Researcher: How does a small helical protein grip a surface where exposed hydrophobic side chains lie beside arginines and open backbone? One part needs shelter from water, the other polar partners. The target is the tail terminator of an unclassified Caudoviricetes phage.

Target sequence: MLLQDSEALYVQEIRRALADATPVATKAPTGNVPQYVRISRVGGPADYPFLDRPMLTIECWADNDAAAERLGARVRAIVWAMDGRRIGDALVSGTQETGGLTYFGDPDTPDYHRYQFTIRASIRWRSTP

The starting minibinder, 63 residues long: SVTEAELMDALNQAVDALFEYRGMDDEDASDKIVEYYEKWKAEGLSAAEIVAELEKLIEEIKQ

Predicted complex (target, then binder):
């Protein structure tokens, strides 16, 4: 209960809000899919039982550039819609976009296109009765 | 003894008190409570002692 998983929070809410079977996880899927979202915690120490300030990178991958950009824009909107809301035991009390939605090429995956953005979130965790 | 859930509840109540009674937005109130929490941890207070300090602080905030 002291360590609550900010990656899981964003994975679960993005998956729910997309509502279209797009894989959303902390790892790339093992099979071929037309698109997917990967969330990674890349910083922000978790020093407090009630408050977490993670830095998260959100990668949006698709099999063409336009699809990756559309997925990225949609996921970004979902993330911003979380700001100021309580989702289960989490209150997302602040969101700062530290890296804007940007195309990233990857020579190791030439058949996939990636748009990604980076946030710093403030999350207040509650223990619910 | 004080459970982790009881400590989290006390911390959250103190943040809520700053918002409700002192008009601080949530991030500013959270920062302030983190300052108190870090001070008490550095002083070697137990979780039970920190909960007691939070209860005193909440009373002061509500005056």
């Amino acid at each position: 209960m002291l360590l609550q998983d900010s990656e899981a929070l964003y994975v679960q809410e993005i998956r729910r809000a997309l509502a279209d079977a797009t894989p959303v996880a902390t790892k790339a899927p093992t099979g071929n899919v037309p698109q997917y979202v990967r969330i990674s915690r890349v910083g922000g120490p978790a020093d407090y039982p009630f408050l977490d300030r993670p830095m998260l990178t959100i990668e949006c991958w698709a099999d063409n550039d336009a699809a990756a950009e559309r997925l990225g824009a949609r996921v970004r909107a979902i993330v911003w819609a979380m700001d100021g809301r309580r989702i289960g035991d989490a209150l997302v009390s602040g969101t700062q976009e530290t890296g804007g939605l940007t195309y990233f090429g990857d020579p190791d995956t030439p058949d996939y296109h990636r748009y990604q953005f980076t946030i710093r979130a403030s999350i207040r965790w509650r223990s619910t009765p | 003894s004080v459970t982790e859930a009881e400590l989290m509840d006390a911390l959250n109540q103190a943040v809520d008190a700053l918002f409700e009674y002192r008009g601080m937005d949530d991030e500013d109130a959270s920062d302030k409570i983190v300052e108190y929490y870090e001070k008490w941890k550095a002083e070697g207070l137990s979780a039970a002692e920190i909960v007691a300090e939070l209860e005193k602080l909440i009373e002061e905030i509500k005056q």

Modeller: All structures and binding outcomes here are computed predictions, not measurements. Binder helices 1 and 2 meet a target loop carrying Tyr48, Pro49, Phe50 and Leu51, while the binder's Asn12, Asp16 and Asp26 gather around target Arg124 on a nearby strand.

Researcher: Before I order the binder mutation p.Leu11Trp, does it hurt binding?

Modeller: Yes, predicted binding suffers. Leu11, on helix 1, rests against target Pro49 and Phe50. With tryptophan there is no reliable placement of the binder, perhaps because the rings need too much room. The starting sequence remains the working design.

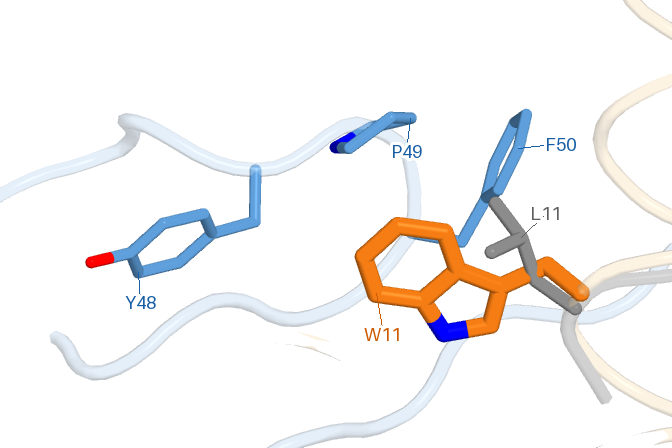
Binder p.Leu11Trp, with the old side chain gray, the new one orange, and target Tyr48, Pro49 and Phe50 blue. Throughout, dashed lines are the polar contacts of just the one model drawn; the discussion ignores those that don't recur across predictions.

Researcher: Where does p.Phe19Ser/p.Glu27Tyr/p.Val34Ala stand relative to the working design?

Modeller: Ahead in predicted binding, so it becomes the working design. On helix 2, Glu27's hydrogen bond to target Ser122 gives way to tyrosine packing against Ser122 and Arg53. Ala34 keeps valine's contact with target Tyr48 but drops Phe50. Position 19, on helix 1, makes no consistent contact either way. No single mutation can take the credit.

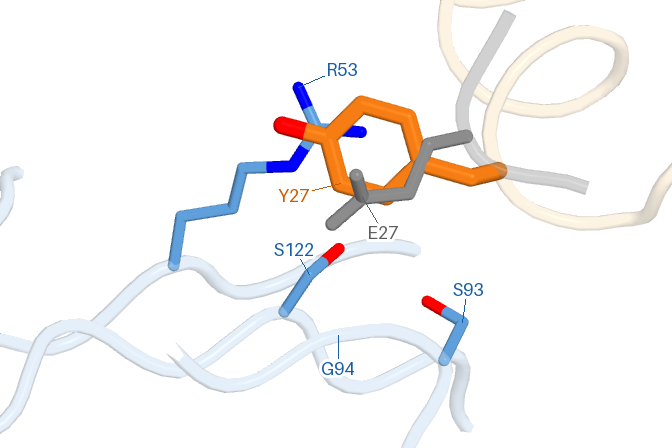
Binder p.Glu27Tyr with target Arg53, Ser93, Gly94 and Ser122.

Researcher: Is p.Ser30Asp expected to increase affinity?

Modeller: No, a large decrease is expected. Ser30, on helix 2, lies against target Leu51, and the aspartate design finds no convincing binding arrangement. Stripping water from a carboxylate beside leucine is probably costly. Serine stays.

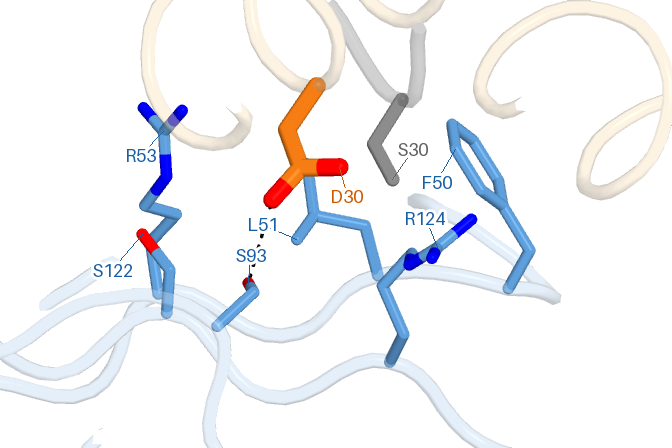
Binder p.Ser30Asp amid target residues including Phe50, Leu51 and Arg124.

Researcher: Rate p.Ala5Lys/p.Val15Ala/p.Asp31Gln as positive, negative or null for affinity.

Modeller: Negative, by prediction, so it is dropped. On helix 1, Lys5 newly reaches target Ser127 and Pro129, while Ala15 keeps target Arg124 but loses Phe50. On helix 2, position 31 trades its salt bridge to target Arg53 for a hydrogen bond. Elsewhere, binder Asn12 and Ser30 gain contacts while Tyr27, Tyr37 and Glu38 lose some. Shrinking Val15 may be the cost, but the effects are entangled.

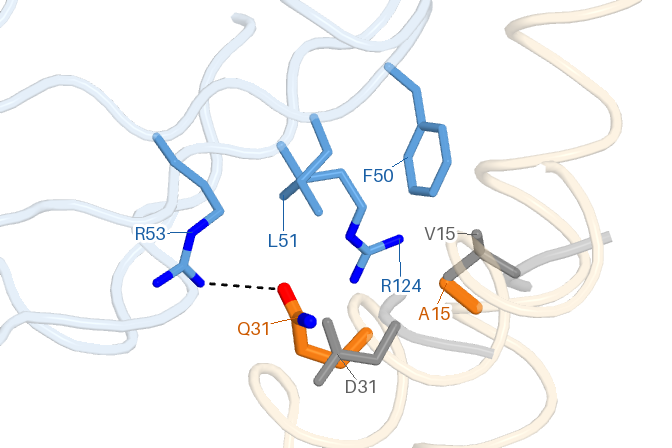
Binder p.Val15Ala/p.Asp31Gln with target Phe50, Leu51, Arg53 and Arg124.

Researcher: We are deciding what to keep, so should p.Met8His bind worse than the working design?

Modeller: Yes, it is predicted to, and methionine stays. Met8, on helix 1, touches target Pro49, Phe50, Arg126 and Ser127. Histidine retains these and hydrogen-bonds to the backbone of target Pro49 and Trp125, but binder Asp16 loses its salt bridge to target Arg126. The rigid ring may make its bonds at a neighbour's expense.

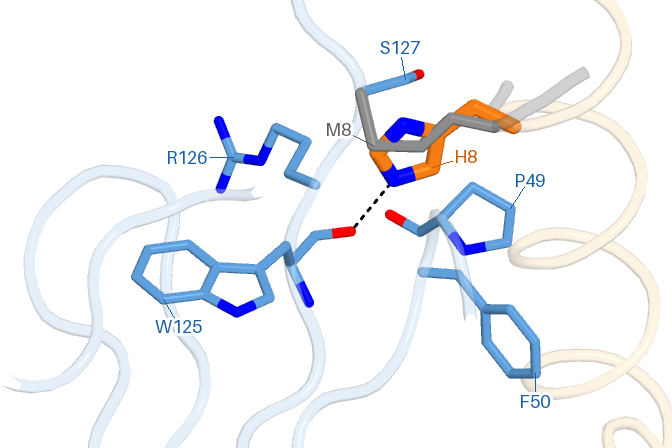
Binder p.Met8His with target Pro49, Phe50 and Trp125 through Ser127.

Researcher: Before p.Asn12Ser goes on the order sheet, does it harm binding?

Modeller: Yes, modelled binding suffers badly. Asn12, on helix 1, hydrogen-bonds to target Arg124 and the backbone of Trp125. The serine design cannot be placed with confidence; a short hydroxyl probably cannot span partners that an amide serves together. Asparagine is kept.

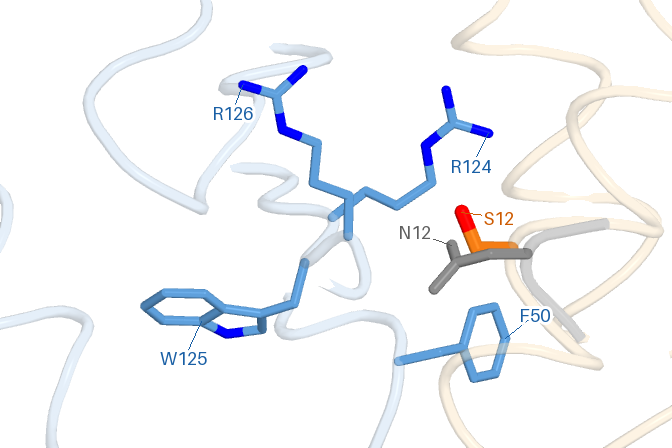
Binder p.Asn12Ser with target Phe50, Arg124, Trp125 and Arg126.

Researcher: Where does p.Asp9Ala stand against the working design?

Modeller: About level in predicted binding, and it is not adopted. Neither side chain at this helix 1 position steadily touches the target, so the charge seems to contribute little.

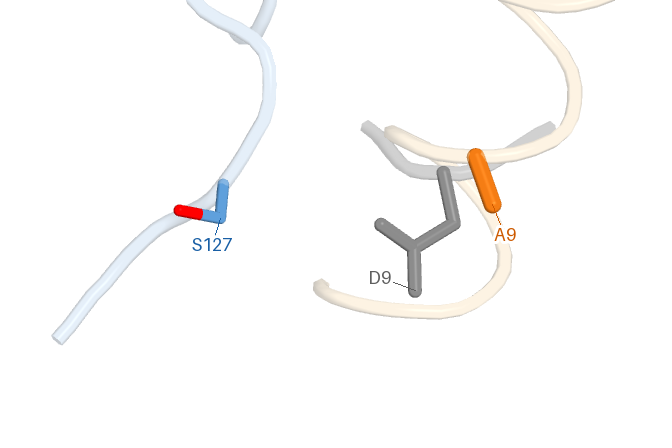
Binder p.Asp9Ala with target Ser127.

Researcher: Should I expect higher affinity from p.Ala34Met?

Modeller: No, a decrease is expected, so alanine stays. Ala34 touches target Tyr48, whereas methionine reaches Phe50. Binder Tyr37 and Glu38 both lose hold of target Tyr48, although binder Glu4 and Met8 pick up target Met1. The longer side chain may push this end of helix 2 away from the loop.

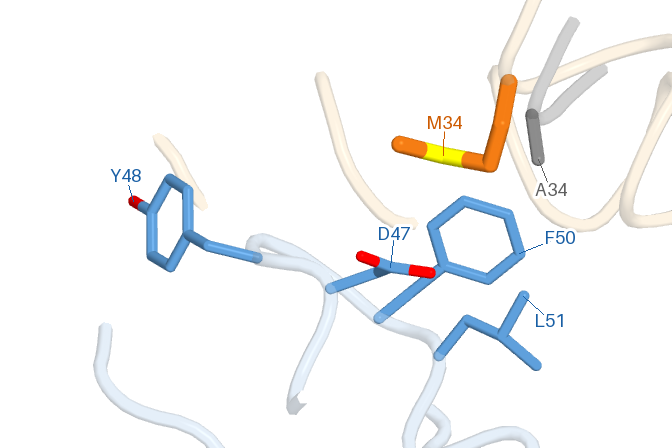
Binder p.Ala34Met with target Asp47, Tyr48, Phe50 and Leu51.

Researcher: Is p.Met8Gln positive, negative or null for affinity?

Modeller: Positive, the prediction says, and it joins the working design. Where methionine only packed, glutamine hydrogen-bonds to the backbone of target Pro49, Trp125 and Ser127, and to Ser127's side chain, while lying against Phe50 and Trp125. A flexible amide that both donates and accepts probably fits these backbone groups better than histidine's ring.

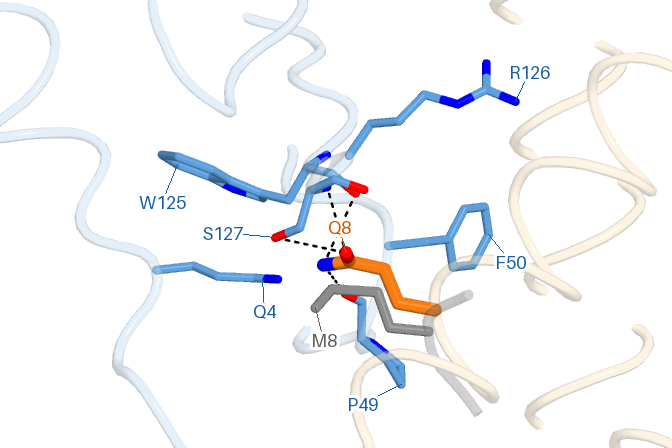
Binder p.Met8Gln amid target residues including Pro49, Trp125 and Ser127.

Researcher: With Gln8 in place, should p.Leu11Trp bind worse than the working design?

Modeller: Yes, far worse by prediction. Leucine still covers target Pro49 and Phe50, and tryptophan again leaves the complex uncertain. A loss in both backgrounds suggests that fit matters here beyond hydrophobicity. Leucine remains.

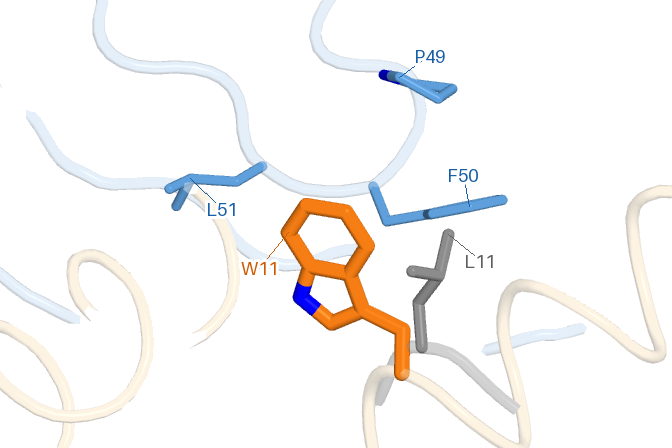
Binder p.Leu11Trp with target Pro49, Phe50 and Leu51.

Researcher: Before I order p.Asn12Arg, does it hurt binding?

Modeller: Yes, a severe loss is predicted, so Asn12 stays. It bonds to target Arg124 and Trp125 and leans on Arg126, while the arginine design has no dependable pose. A long cation among target arginines plausibly brings crowding and repulsion. Taken with serine, this suggests the site needs the amide's particular reach.

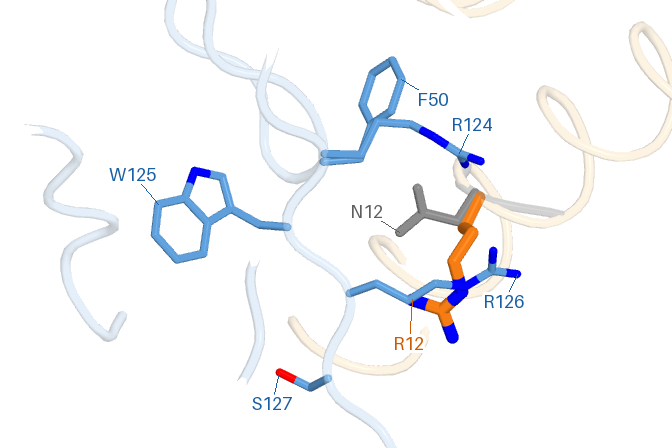
Binder p.Asn12Arg, laid onto the earlier design's pose, with target Phe50 and Arg124 through Ser127.

Researcher: How does p.Asp16Ser compare with the working design?

Modeller: Far behind in computed binding. Asp16, on helix 1, forms salt bridges with target Arg124 and Arg126. Neutral serine cannot offset their charge, which may be why no trustworthy complex emerges. Aspartate is retained.

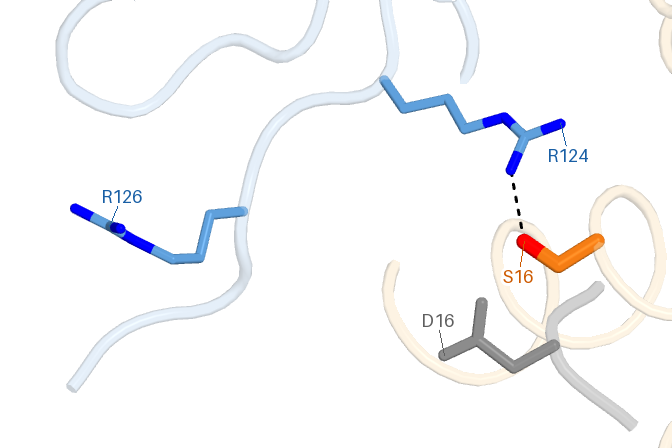
Binder p.Asp16Ser with target Arg124 and Arg126.

Researcher: Is p.Ala34Asn expected to raise affinity?

Modeller: No, a steep drop is expected, and alanine stays. Asparagine contacts target Phe50 and Leu51 instead of Tyr48, and binder Tyr27 loses a backbone hydrogen bond with target Arg53. Like methionine it adds bulk, but it also sets a polar group against hydrophobic ones, possibly explaining the heavier penalty.

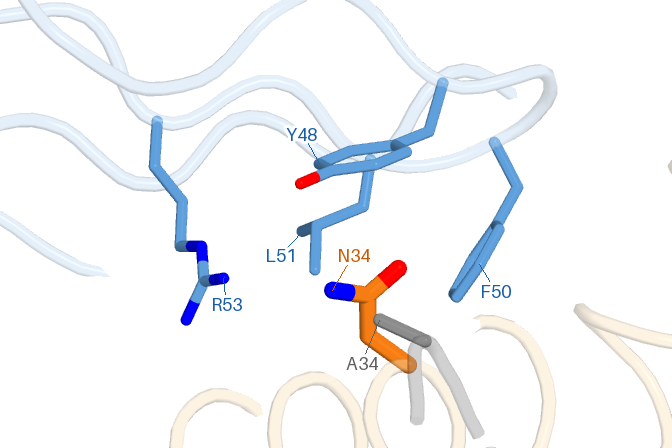
Binder p.Ala34Asn with target Tyr48, Phe50, Leu51 and Arg53.

Researcher: Rate p.Asp31Gln alone for affinity: positive, negative or null?

Modeller: Positive, as modelled, and it enters the working design. The salt bridge to target Arg53 dwindles to a glancing contact, and binder Tyr27 also lets go of Arg53. Meanwhile binder Gln8 gains target Leu2, binder Asp26 gains target Leu91, and binder Asn12 adds a backbone hydrogen bond with target Arg126. Local contacts do not explain the gain; the binder may settle better overall. The earlier loss with Gln31 therefore probably involves its companion mutations, though the background differs.

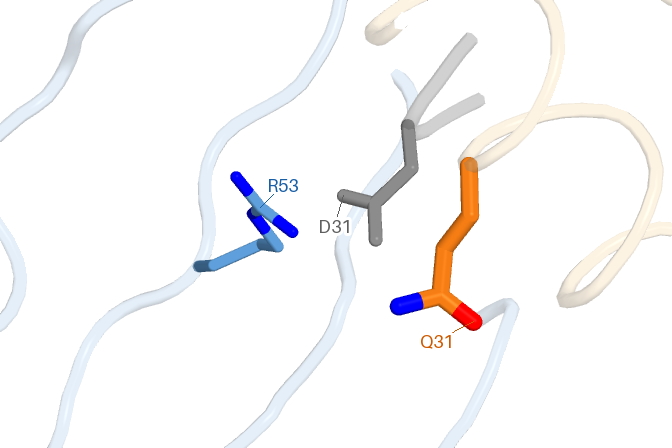
Binder p.Asp31Gln with target Arg53.

Researcher: In choosing what to keep, should I expect p.Ile33Val to bind worse?

Modeller: No, predicted binding is about the same. Both side chains reach target Phe50 from helix 2, so isoleucine's extra carbon appears dispensable. The working design keeps Ile33.

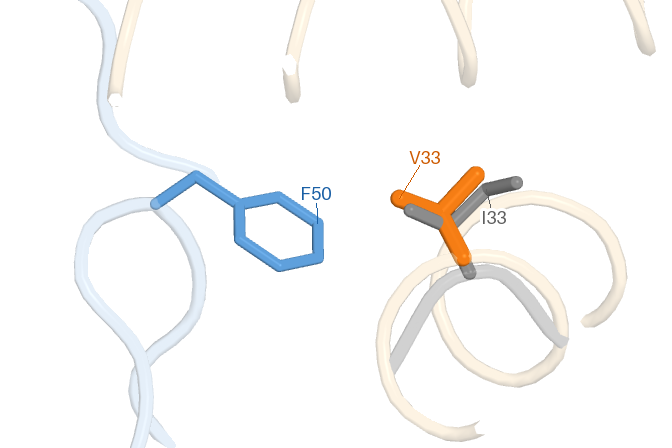
Binder p.Ile33Val with target Phe50.

Researcher: Before ordering p.Glu4Asn/p.Val15Tyr/p.Ser30Tyr, should I worry that it hurts binding?

Modeller: Yes, predicted binding falls sharply, and it is set aside. Glu4, on helix 1, only grazes target Leu2, but Val15 sits against target Phe50 and Arg124, and Ser30 against target Leu51. The new design has no clear docking position. Tyrosines may overfill the spaces of those small residues, though no mutation is isolated.

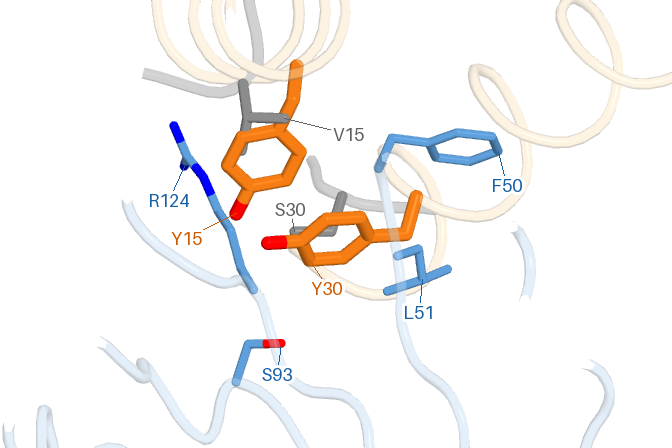
Binder p.Val15Tyr/p.Ser30Tyr with target Phe50, Leu51, Ser93 and Arg124.

Researcher: Where does p.Glu4Lys stand relative to the working design?

Modeller: Behind in predicted binding, so glutamate stays. Lysine makes fuller contact with target Leu2, but binder Asn12 loses its packing and backbone hydrogen bond with target Arg126. Reversing the charge may be unfavourable near this arginine-rich surface.

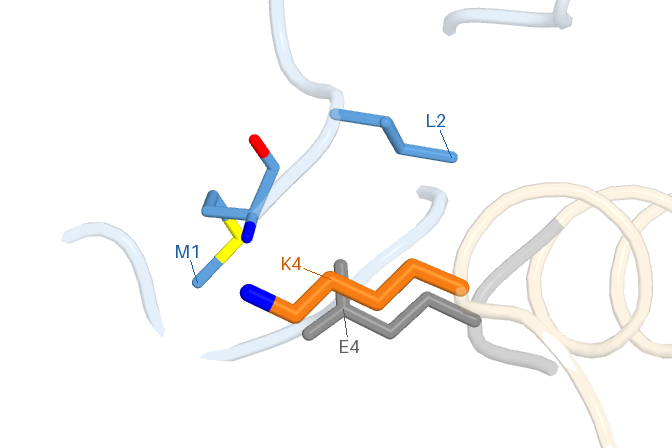
Binder p.Glu4Lys with target Met1 and Leu2.

Researcher: Is p.Leu11Tyr/p.Val15Thr/p.Ile33Leu expected to increase affinity?

Modeller: No, a large decrease is expected, and it is not kept. All three original residues touch target Phe50, and their replacement leaves no credible bound arrangement. Added hydroxyls and altered shapes probably spoil that hydrophobic cluster, but their shares cannot be separated.

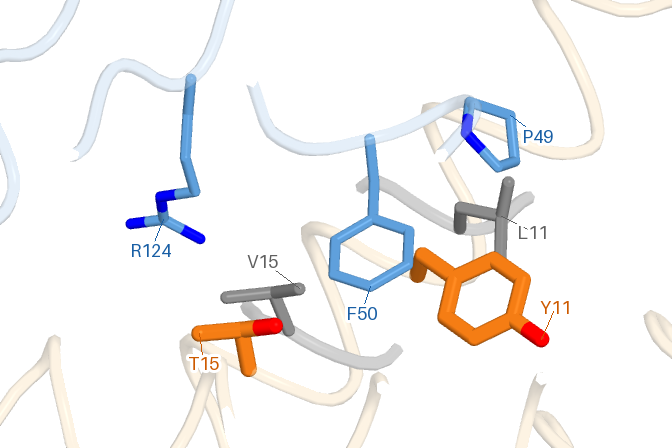
Binder p.Leu11Tyr/p.Val15Thr with target Pro49, Phe50 and Arg124.

Researcher: Which design is best overall?

Modeller: The one carrying p.Met8Gln/p.Phe19Ser/p.Glu27Tyr/p.Asp31Gln/p.Val34Ala. It is predicted to bind far better than the start, with a confidently modelled interface.

Its sequence: SVTEAELQDALNQAVDALSEYRGMDDYDASQKIAEYYEKWKAEGLSAAEIVAELEKLIEEIKQ

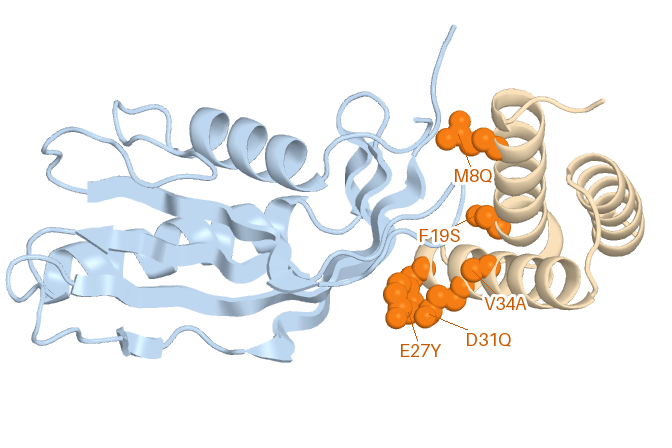
The whole final complex, target pale blue and binder pale orange, with side chains that differ from the start as orange spheres.

Researcher: What does this target want from a binder?

Modeller: The predictions favour medium-sized aliphatic side chains around target Phe50: binder Leu11, Val15, and isoleucine or valine at 33. They favour small residues at binder positions 30 and 34, with Tyr37 and Glu38 holding target Tyr48.

On the polar side, they favour binder amides Gln8 and Asn12 bonding to target backbone, and Asp16 pairing with target Arg124 and Arg126. Binder Asp26 also pairs with target Arg124, and Tyr27 covers target Ser93 and Ser122, though neither contribution is isolated. At binder position 31, neutral glutamine is preferred despite the lost salt bridge.

They disfavour large aromatics at 11, a carboxylate at 30, extra bulk at 34, histidine at 8, positive charge at 4 or 12, and serine at 12 or 16. A new contact should be weighed against whatever the rest of the interface gives up.